Q: The target is the phosphotransferase system protein HPr: MLERELIVSNRLGLHARATAKLVQTLSSFRANATLAAKGREVNAKSIMGVMLLAAGQGTSVMVRLDGEDEAEALQALVDLFERRFDEDS

The starting nanobody is: QVQLVESGGGMVQPGGSLRLSCAASGFSFSDADLSWVRRAPGKGPEWVSYIDDEEDIKLYADSVKGRFTISRDNAKNTLYLQMNSLKPEDTALYYCARILDDPGILFYWGQGTQVTVSS

Computed backbone of the complex, before any changes:
């Protein structure tokens, strides 16, 4: 099990398109994935769950990954956050 | 004024198939991101599938991958869910949902269509 704090840095935060990219990324891995923010914890492979976090720009989220490919999943998620979900700001 | 009307549910045996439809009106369907959500007896809503406006991204919950296929027909303002190899745990009320991003994330959904999978 791996835990990592990540910062939502794209201007629109975890809105529908960014959330779709997050879920798409994690769905290629077998690891269980959760995101926690603002006192909520949700299934990171659920678009509805992640959007309910309402994680805007600047929000710290805790990712928890548990599975055989957890390290690869974490790296992919870190890369996505570092690219700001491929959004210009 | 936004309306989403689900249909195509019914009773099927395990291993069976159903195709759900969702007729949409009151918004620009071709610009909308859409989802299927289900609510099993005694449980809260569970996201099932997502499709973006251009059909570039189709996503599925792990529990339905390989069995369900989401699609849309923008000329008919209709969203579809093809459900194959149905299992008893797929029994639920299925909702078509429109996703709104801003301000605040909102889901609009219809009254749902019941799917019951039992032997």
């Amino acid at each position: 099990m791996l835990e990592r704090e990540l910062i939502v840095s794209n201007r629109l935060g975890l809105h529908a398109r960014a959330t779709a990219k997050l879920v798409q990324t994690l769905s290629s891995f077998r690891a269980n994935a959760t995101l926690a923010a603002k006192g909520r914890e949700v299934n990171a492979k659920s678009i509805m769950g992640v959007m309910l976090l309402a994680a805007g720009q600047g929000t710290s989220v805790m990712v928890r990954l548990d599975g055989e490919d957890e390290a690869e999943a974490l790296q992919a998620l870190v890369d996505l956050f570092e690219r700001r979900f491929d959004e210009d700001s | 004024q936004v309306q989403l009307v689900e249909s195509g549910g019914g009773m099927v045996q395990p291993g069976g198939s159903l195709r759900l439809s969702c007729a949409a009106s009151g918004f620009s369907f071709s610009d909308a991101d859409l989802s299927w959500v289900r609510r099993a007896p005694g449980k809260g809503p569970e996201w099932v599938s997502y499709i973006d406006d251009e059909e570039d991204i189709k996503l599925y919950a792990d529990s339905v991958k390989g069995r369900f296929t989401i699609s849309r027909d923008n000329a008919k303002n209709t969203l579809y869910l093809q459900m194959n190899s149905l299992k008893p745990e797929d029994t639920a009320l299925y909702y078509c949902a429109r996703i709104l991003d801003d301000p605040g994330i909102l889901f609009y959904w219809g009254q749902g269509t019941q799917v019951t999978v039992s032997s």

All structures and binding outcomes here are computed predictions rather than experimental measurements.

What does the binder substitution pair D52E/D101P do in the first trial?

A: It is predicted to bind far worse. In the starting binder, D52 forms a salt bridge with target R17, while D101 rests against target H15 and A16 and hydrogen-bonds to the A16 backbone. Glutamate lengthens the first side chain and proline cannot make that hydrogen bond, but the variant has no reliable pose, and neither substitution can be blamed alone.

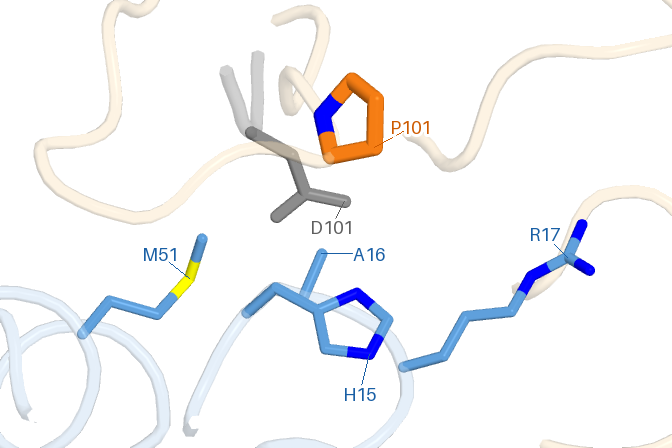
D101P is shown near target H15, A16, R17 and M51, with the old side chain gray, the new one orange and target residues blue. Throughout, dashed lines are the polar contacts of just the one model drawn; the description keeps to bonds found in a majority of the models.

Q: What about Y50T/D52L?

A: Predicted affinity falls, so the starting design remains the parent sequence, the best so far and the basis of the next trial. Binder Y50 lies against target A20 and I47. Threonine offers less surface, and leucine cannot keep the salt bridge to target R17. Either loss could matter, though the new contacts are uncertain.

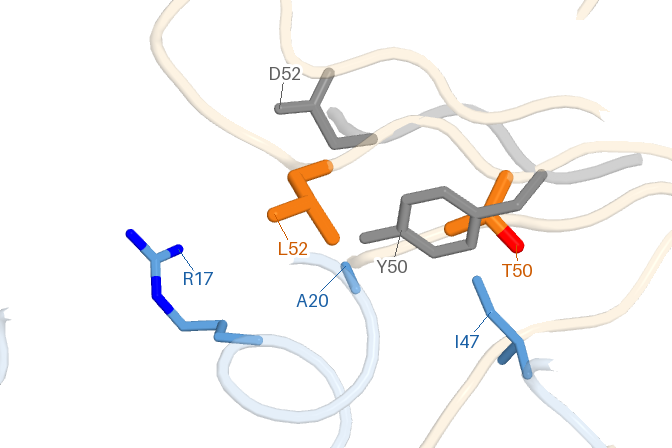
Y50T/D52L is shown with target R17, A20 and I47.

Q: How does I57M, also in CDR2, fare?

A: This variant is predicted to bind much more tightly and becomes the parent sequence. Isoleucine only grazes target R17 and Q24, whereas methionine settles against A20 and Q24 on the target helix. Its longer, unbranched chain probably reaches that surface more easily, outweighing the lost contact between binder L59 and target I47.

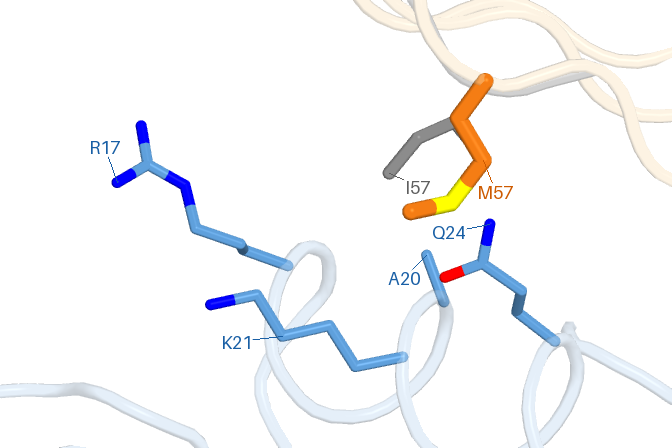
I57M is shown with target R17, A20, K21 and Q24.

Q: What happens with D101N in CDR3?

A: It is expected to be a weaker binder. Asparagine keeps the hydrogen bond to the target A16 backbone, and its packing shifts from target A16 to H15. The side chains are similar in size, so the missing negative charge may be responsible, but the contacts do not settle this.

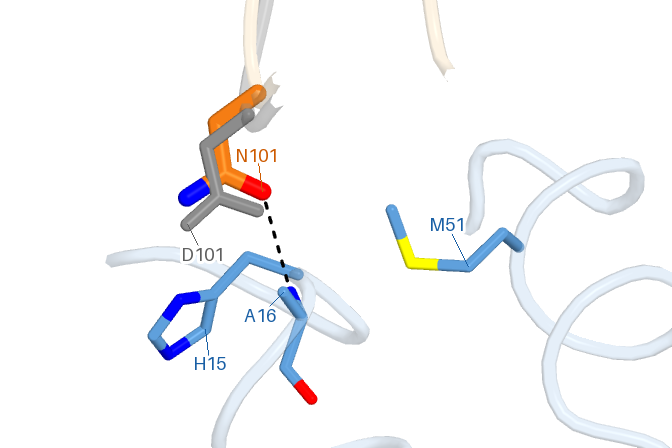
D101N appears beside target H15, A16 and M51.

Q: And Y50R/F107L?

A: The pair is predicted to be severely damaging. It removes aromatic rings from nonpolar surfaces: binder Y50 covers target A20 and I47, and binder F107 covers target M48 and M51. A charged arginine seems ill suited to the first patch, although the variant cannot be placed with confidence.

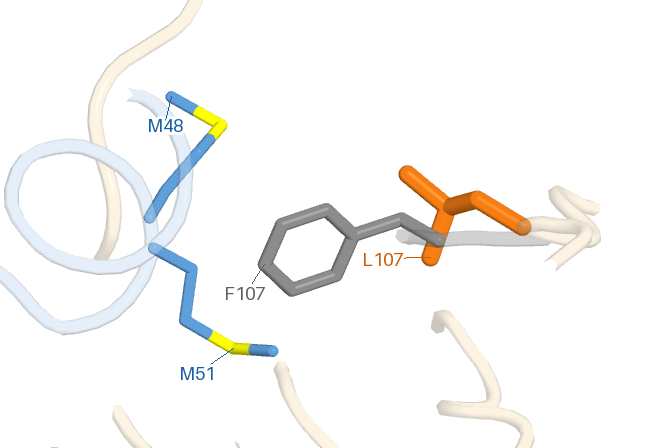
F107L is shown near target M48 and M51, with the variant laid onto the parent sequence's pose.

Q: What does F107L do alone?

A: Predicted affinity falls steeply, even with binder Y50 intact. Leucine still meets target M48 but no longer reaches M51, and binder I99 also loses that methionine. A new hydrogen bond from binder D101 to target H15 does not compensate. The broad ring seems valuable because it spans both methionines.

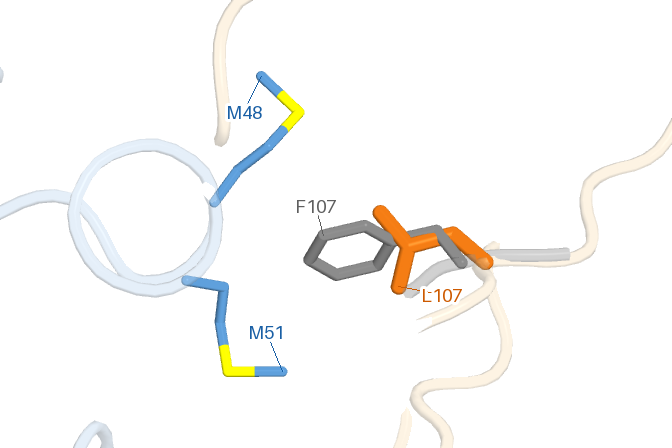
F107L is shown with target M48 and M51.

Q: What is the outcome for D101W?

A: It is predicted to bind far more weakly. Tryptophan spreads over target H15, A16, T19 and M51, while binder D53 gains a salt bridge to target R17 and binder L59 regains target I47. However, the hydrogen bond to the target A16 backbone disappears. A small, well-placed polar group apparently matters more here than extra contact.

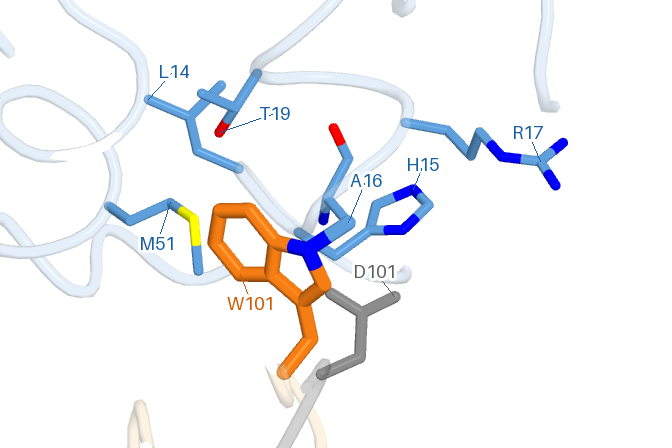
D101W appears among target L14, H15, A16, R17, T19 and M51.

Q: How about the neighboring substitution, L100D?

A: The variant is predicted to bind worse. Both side chains merely brush target M51, and binder D53 and D101 gain polar contacts with target R17 and H15, respectively. These contacts do not explain the decline; an effect on the CDR3 loop itself is possible.

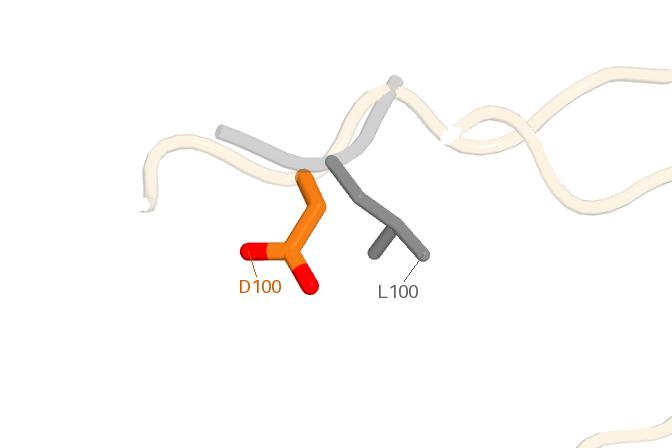
L100D is shown with no target residue close enough to draw.

Q: What does D33Y do in CDR1?

A: It is predicted to be tolerated, with essentially no change, and is not carried forward. Tyrosine leans on target A16, which aspartate hardly reaches. Binder D101 gains a hydrogen bond to target H15, while binder I99 loses target M51, so gains and losses may cancel.

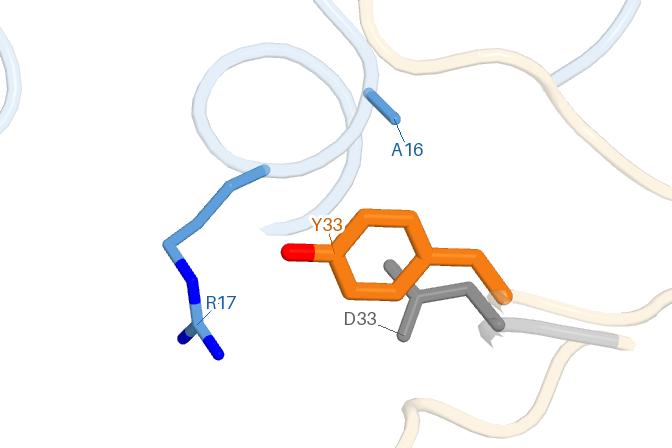
D33Y is shown with target A16 and R17.

Q: And I99L/F107I together?

A: A weaker binder is expected. Binder L99 keeps target M51 and adds A16, but binder I107 touches only target M48, giving up M51. That resembles the loss with F107L, though this trial cannot separate the two substitutions.

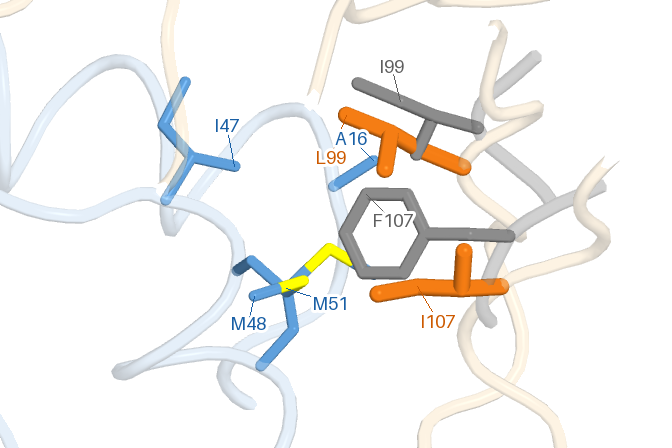
I99L/F107I appears with target A16, I47, M48 and M51.

Q: What follows from L59P?

A: Predicted affinity drops sharply. Binder L59 lies along target A20, V23 and Q24, whereas proline retains only Q24. Binder M57 picks up target K21, but that is not enough. Proline probably costs hydrophobic coverage of the helix and may also distort the binder's backbone.

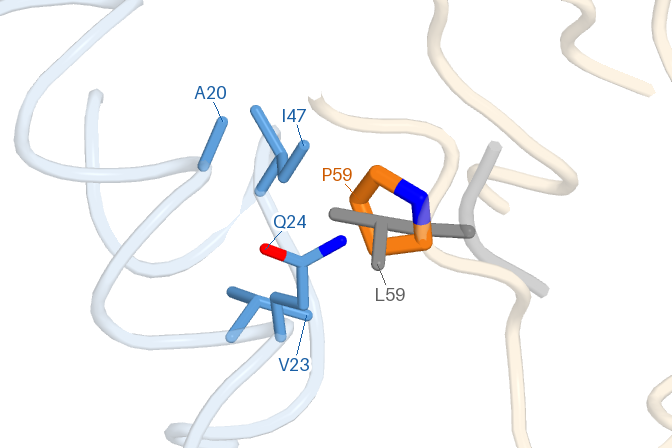
L59P is shown with target A20, V23, Q24 and I47.

Q: How does I99N compare with the parent sequence?

A: It is predicted to bind much worse. The side chain trades target M51 for A16. Binder D33 and D53 gain salt bridges to target R17, and binder L59 regains target I47, but the framework loses ground: binder W47, D62 and K65 part from target V23, K45 and the S27 backbone, respectively. This suggests that a polar residue here shifts how the whole nanobody sits.

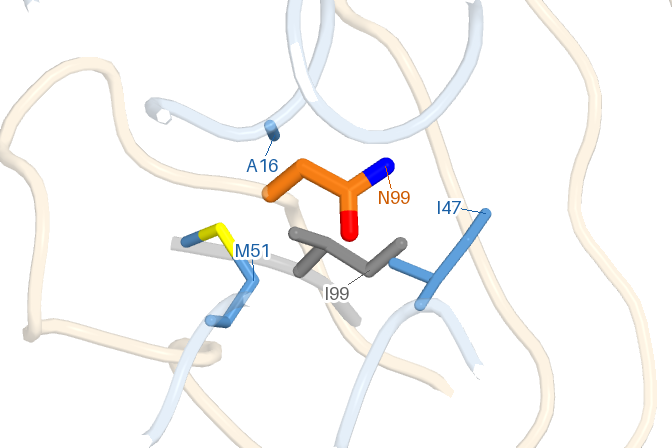
I99N appears beside target A16, I47 and M51.

Q: What about F107A?

A: This substitution is predicted to be highly damaging. Alanine makes no lasting contact where phenylalanine spans target M48 and M51, and binder I99 loses target M51 too. A methyl group is presumably too small to cover this patch.

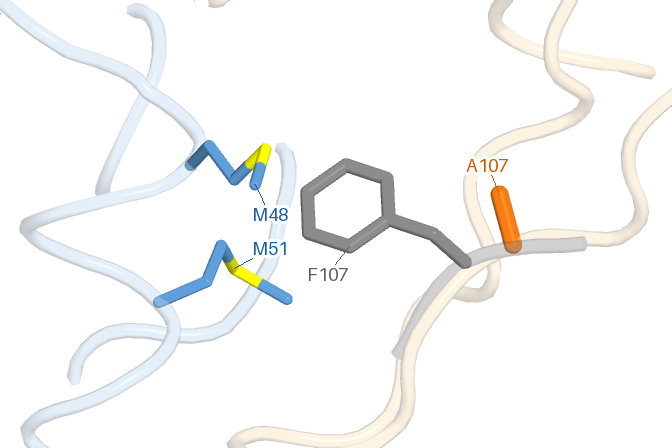
F107A is shown with target M48 and M51.

Q: What happens with I105N/L106P?

A: Predicted affinity rises, and both substitutions join I57M in the parent sequence. Binder position 105 has no stable target contact before or after, and proline at 106 meets target M51 and L52 just as leucine does. Binder I99 even loses target M51, so the contacts leave the gain unexplained. Proline might steady the loop, or asparagine might suit an exposed position, but neither is tested alone.

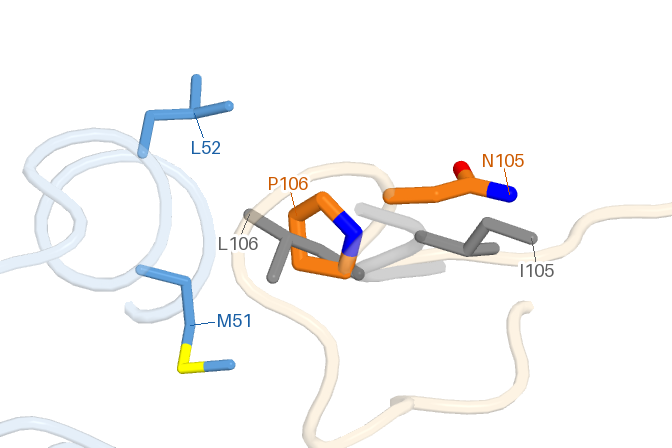
I105N/L106P is shown with target M51 and L52.

Q: How does M57Q/D101Y fare?

A: It is expected to be a far weaker binder. In the parent sequence, M57 sits against target A20 and Q24, and D101 hydrogen-bonds to the target A16 backbone. A more polar residue at 57 and a bulky ring at 101 could each interfere, but no dependable pose is available to show how.

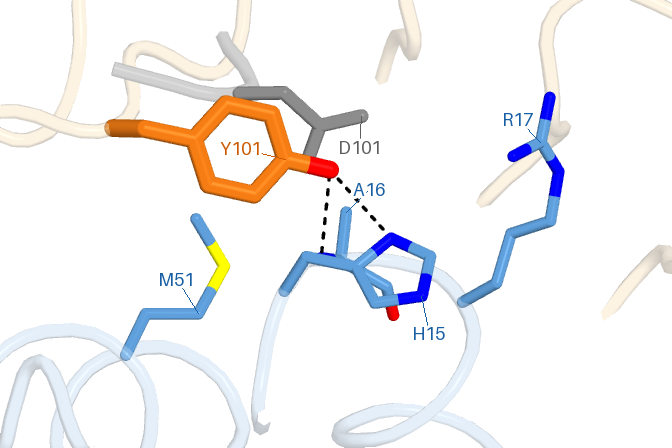
D101Y appears with target H15, A16, R17 and M51.

Q: And Y50F/M57N?

A: This pair is predicted to bind much more weakly. Phenylalanine preserves the contacts with target A20 and I47, while asparagine replaces methionine's packing against target A20 and Q24 with a hydrogen bond to Q24. Lost nonpolar contact is a plausible cause, although the missing tyrosine hydroxyl may also count.

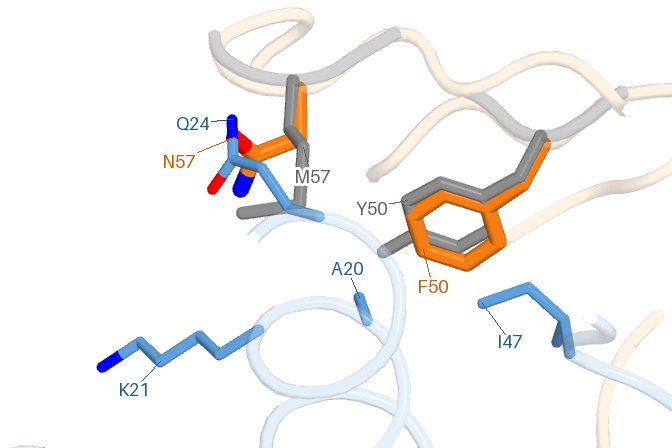
Y50F/M57N is shown with target A20, K21, Q24 and I47.

Q: What does D33L do?

A: It is predicted to be advantageous and enters the parent sequence. Aspartate only skims target A16, whereas leucine rests against target R17. Arginine has a nonpolar stem beneath its charged tip, which may suit leucine. Since tyrosine here makes no real difference in the earlier trial, fit probably matters beyond simply removing the charge.

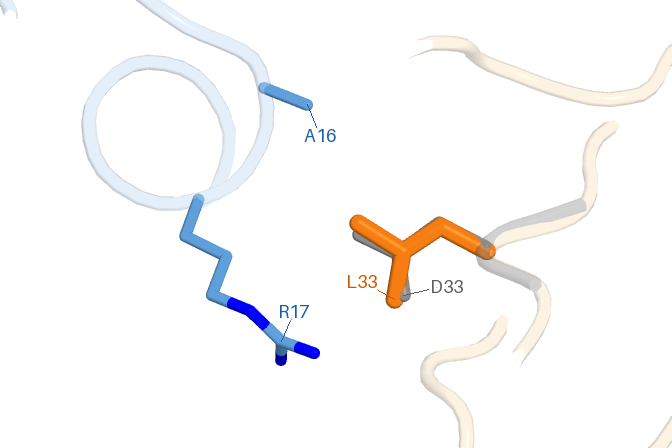
D33L appears beside target A16 and R17.

Q: What about L33E/Y50I?

A: Predicted affinity falls a long way, and the parent sequence stays as it is. Glutamate puts a charge where leucine meets target R17, and isoleucine replaces the ring lying on target A20 and I47. Both could weaken packing, but the pose is too uncertain to tell.

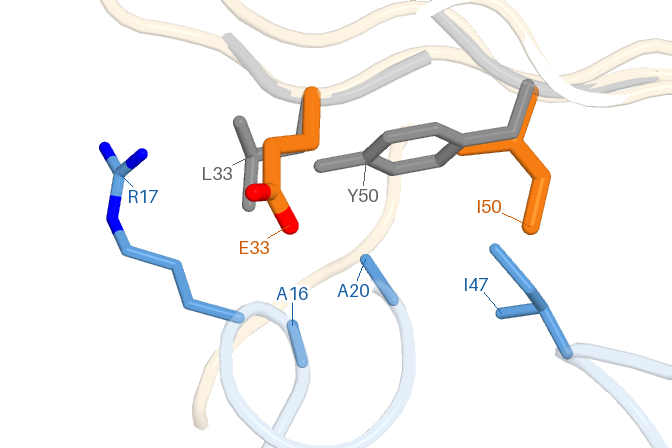
L33E/Y50I is shown near target A16, R17, A20 and I47, with the variant laid onto the parent sequence's pose.

Q: Which design is best overall?

A: The one carrying D33L/I57M/I105N/L106P, which has a confidently modeled interface and is predicted to bind far better than the start. Its sequence is: QVQLVESGGGMVQPGGSLRLSCAASGFSFSDALLSWVRRAPGKGPEWVSYIDDEEDMKLYADSVKGRFTISRDNAKNTLYLQMNSLKPEDTALYYCARILDDPGNPFYWGQGTQVTVSS

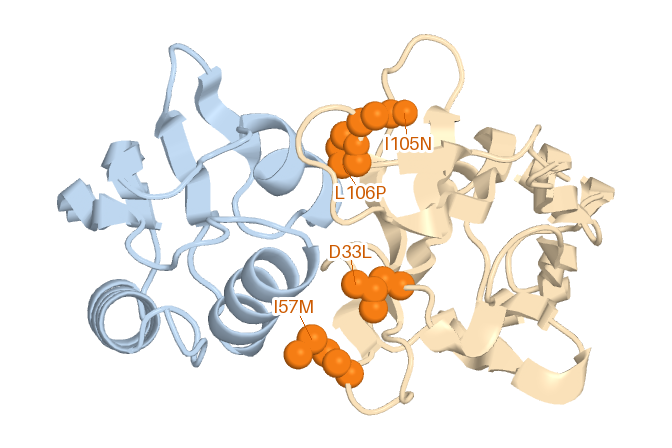
The whole final complex has the target in pale blue, the binder in pale orange and side chains that differ from the start as orange spheres.

Q: What does this target want from a binder?

A: The predictions favor nonpolar coverage of two helical patches. On the first, target A20, V23 and Q24 are covered by binder Y50, M57 and L59: an aromatic ring that also reaches target I47, a long flexible chain and a leucine. On the second, target M48 and M51 favor phenylalanine at binder 107, supported by P106 and framework P45 and W109. Binder W47 adds contact with target V23, K45, S46 and I47, and leucine is preferred at binder 33, beside target R17.

Polar contacts complete the modeled interface. Aspartate is favored at binder 101, bonding to the target A16 backbone. Binder D53 forms the salt bridge to target R17 that D52 makes at the start, while binder D62 pairs with target K45 and binder K65 bonds to the target S27 backbone.

In the binder, the predictions argue against smaller aliphatic residues at 107, proline at 59, asparagine at 99, aspartate at 100 and replacing D101. Replacing Y50 is also disfavored, though it is only tested alongside other substitutions. Added salt bridges or a larger side chain do not by themselves raise predicted affinity when the existing fit is disturbed.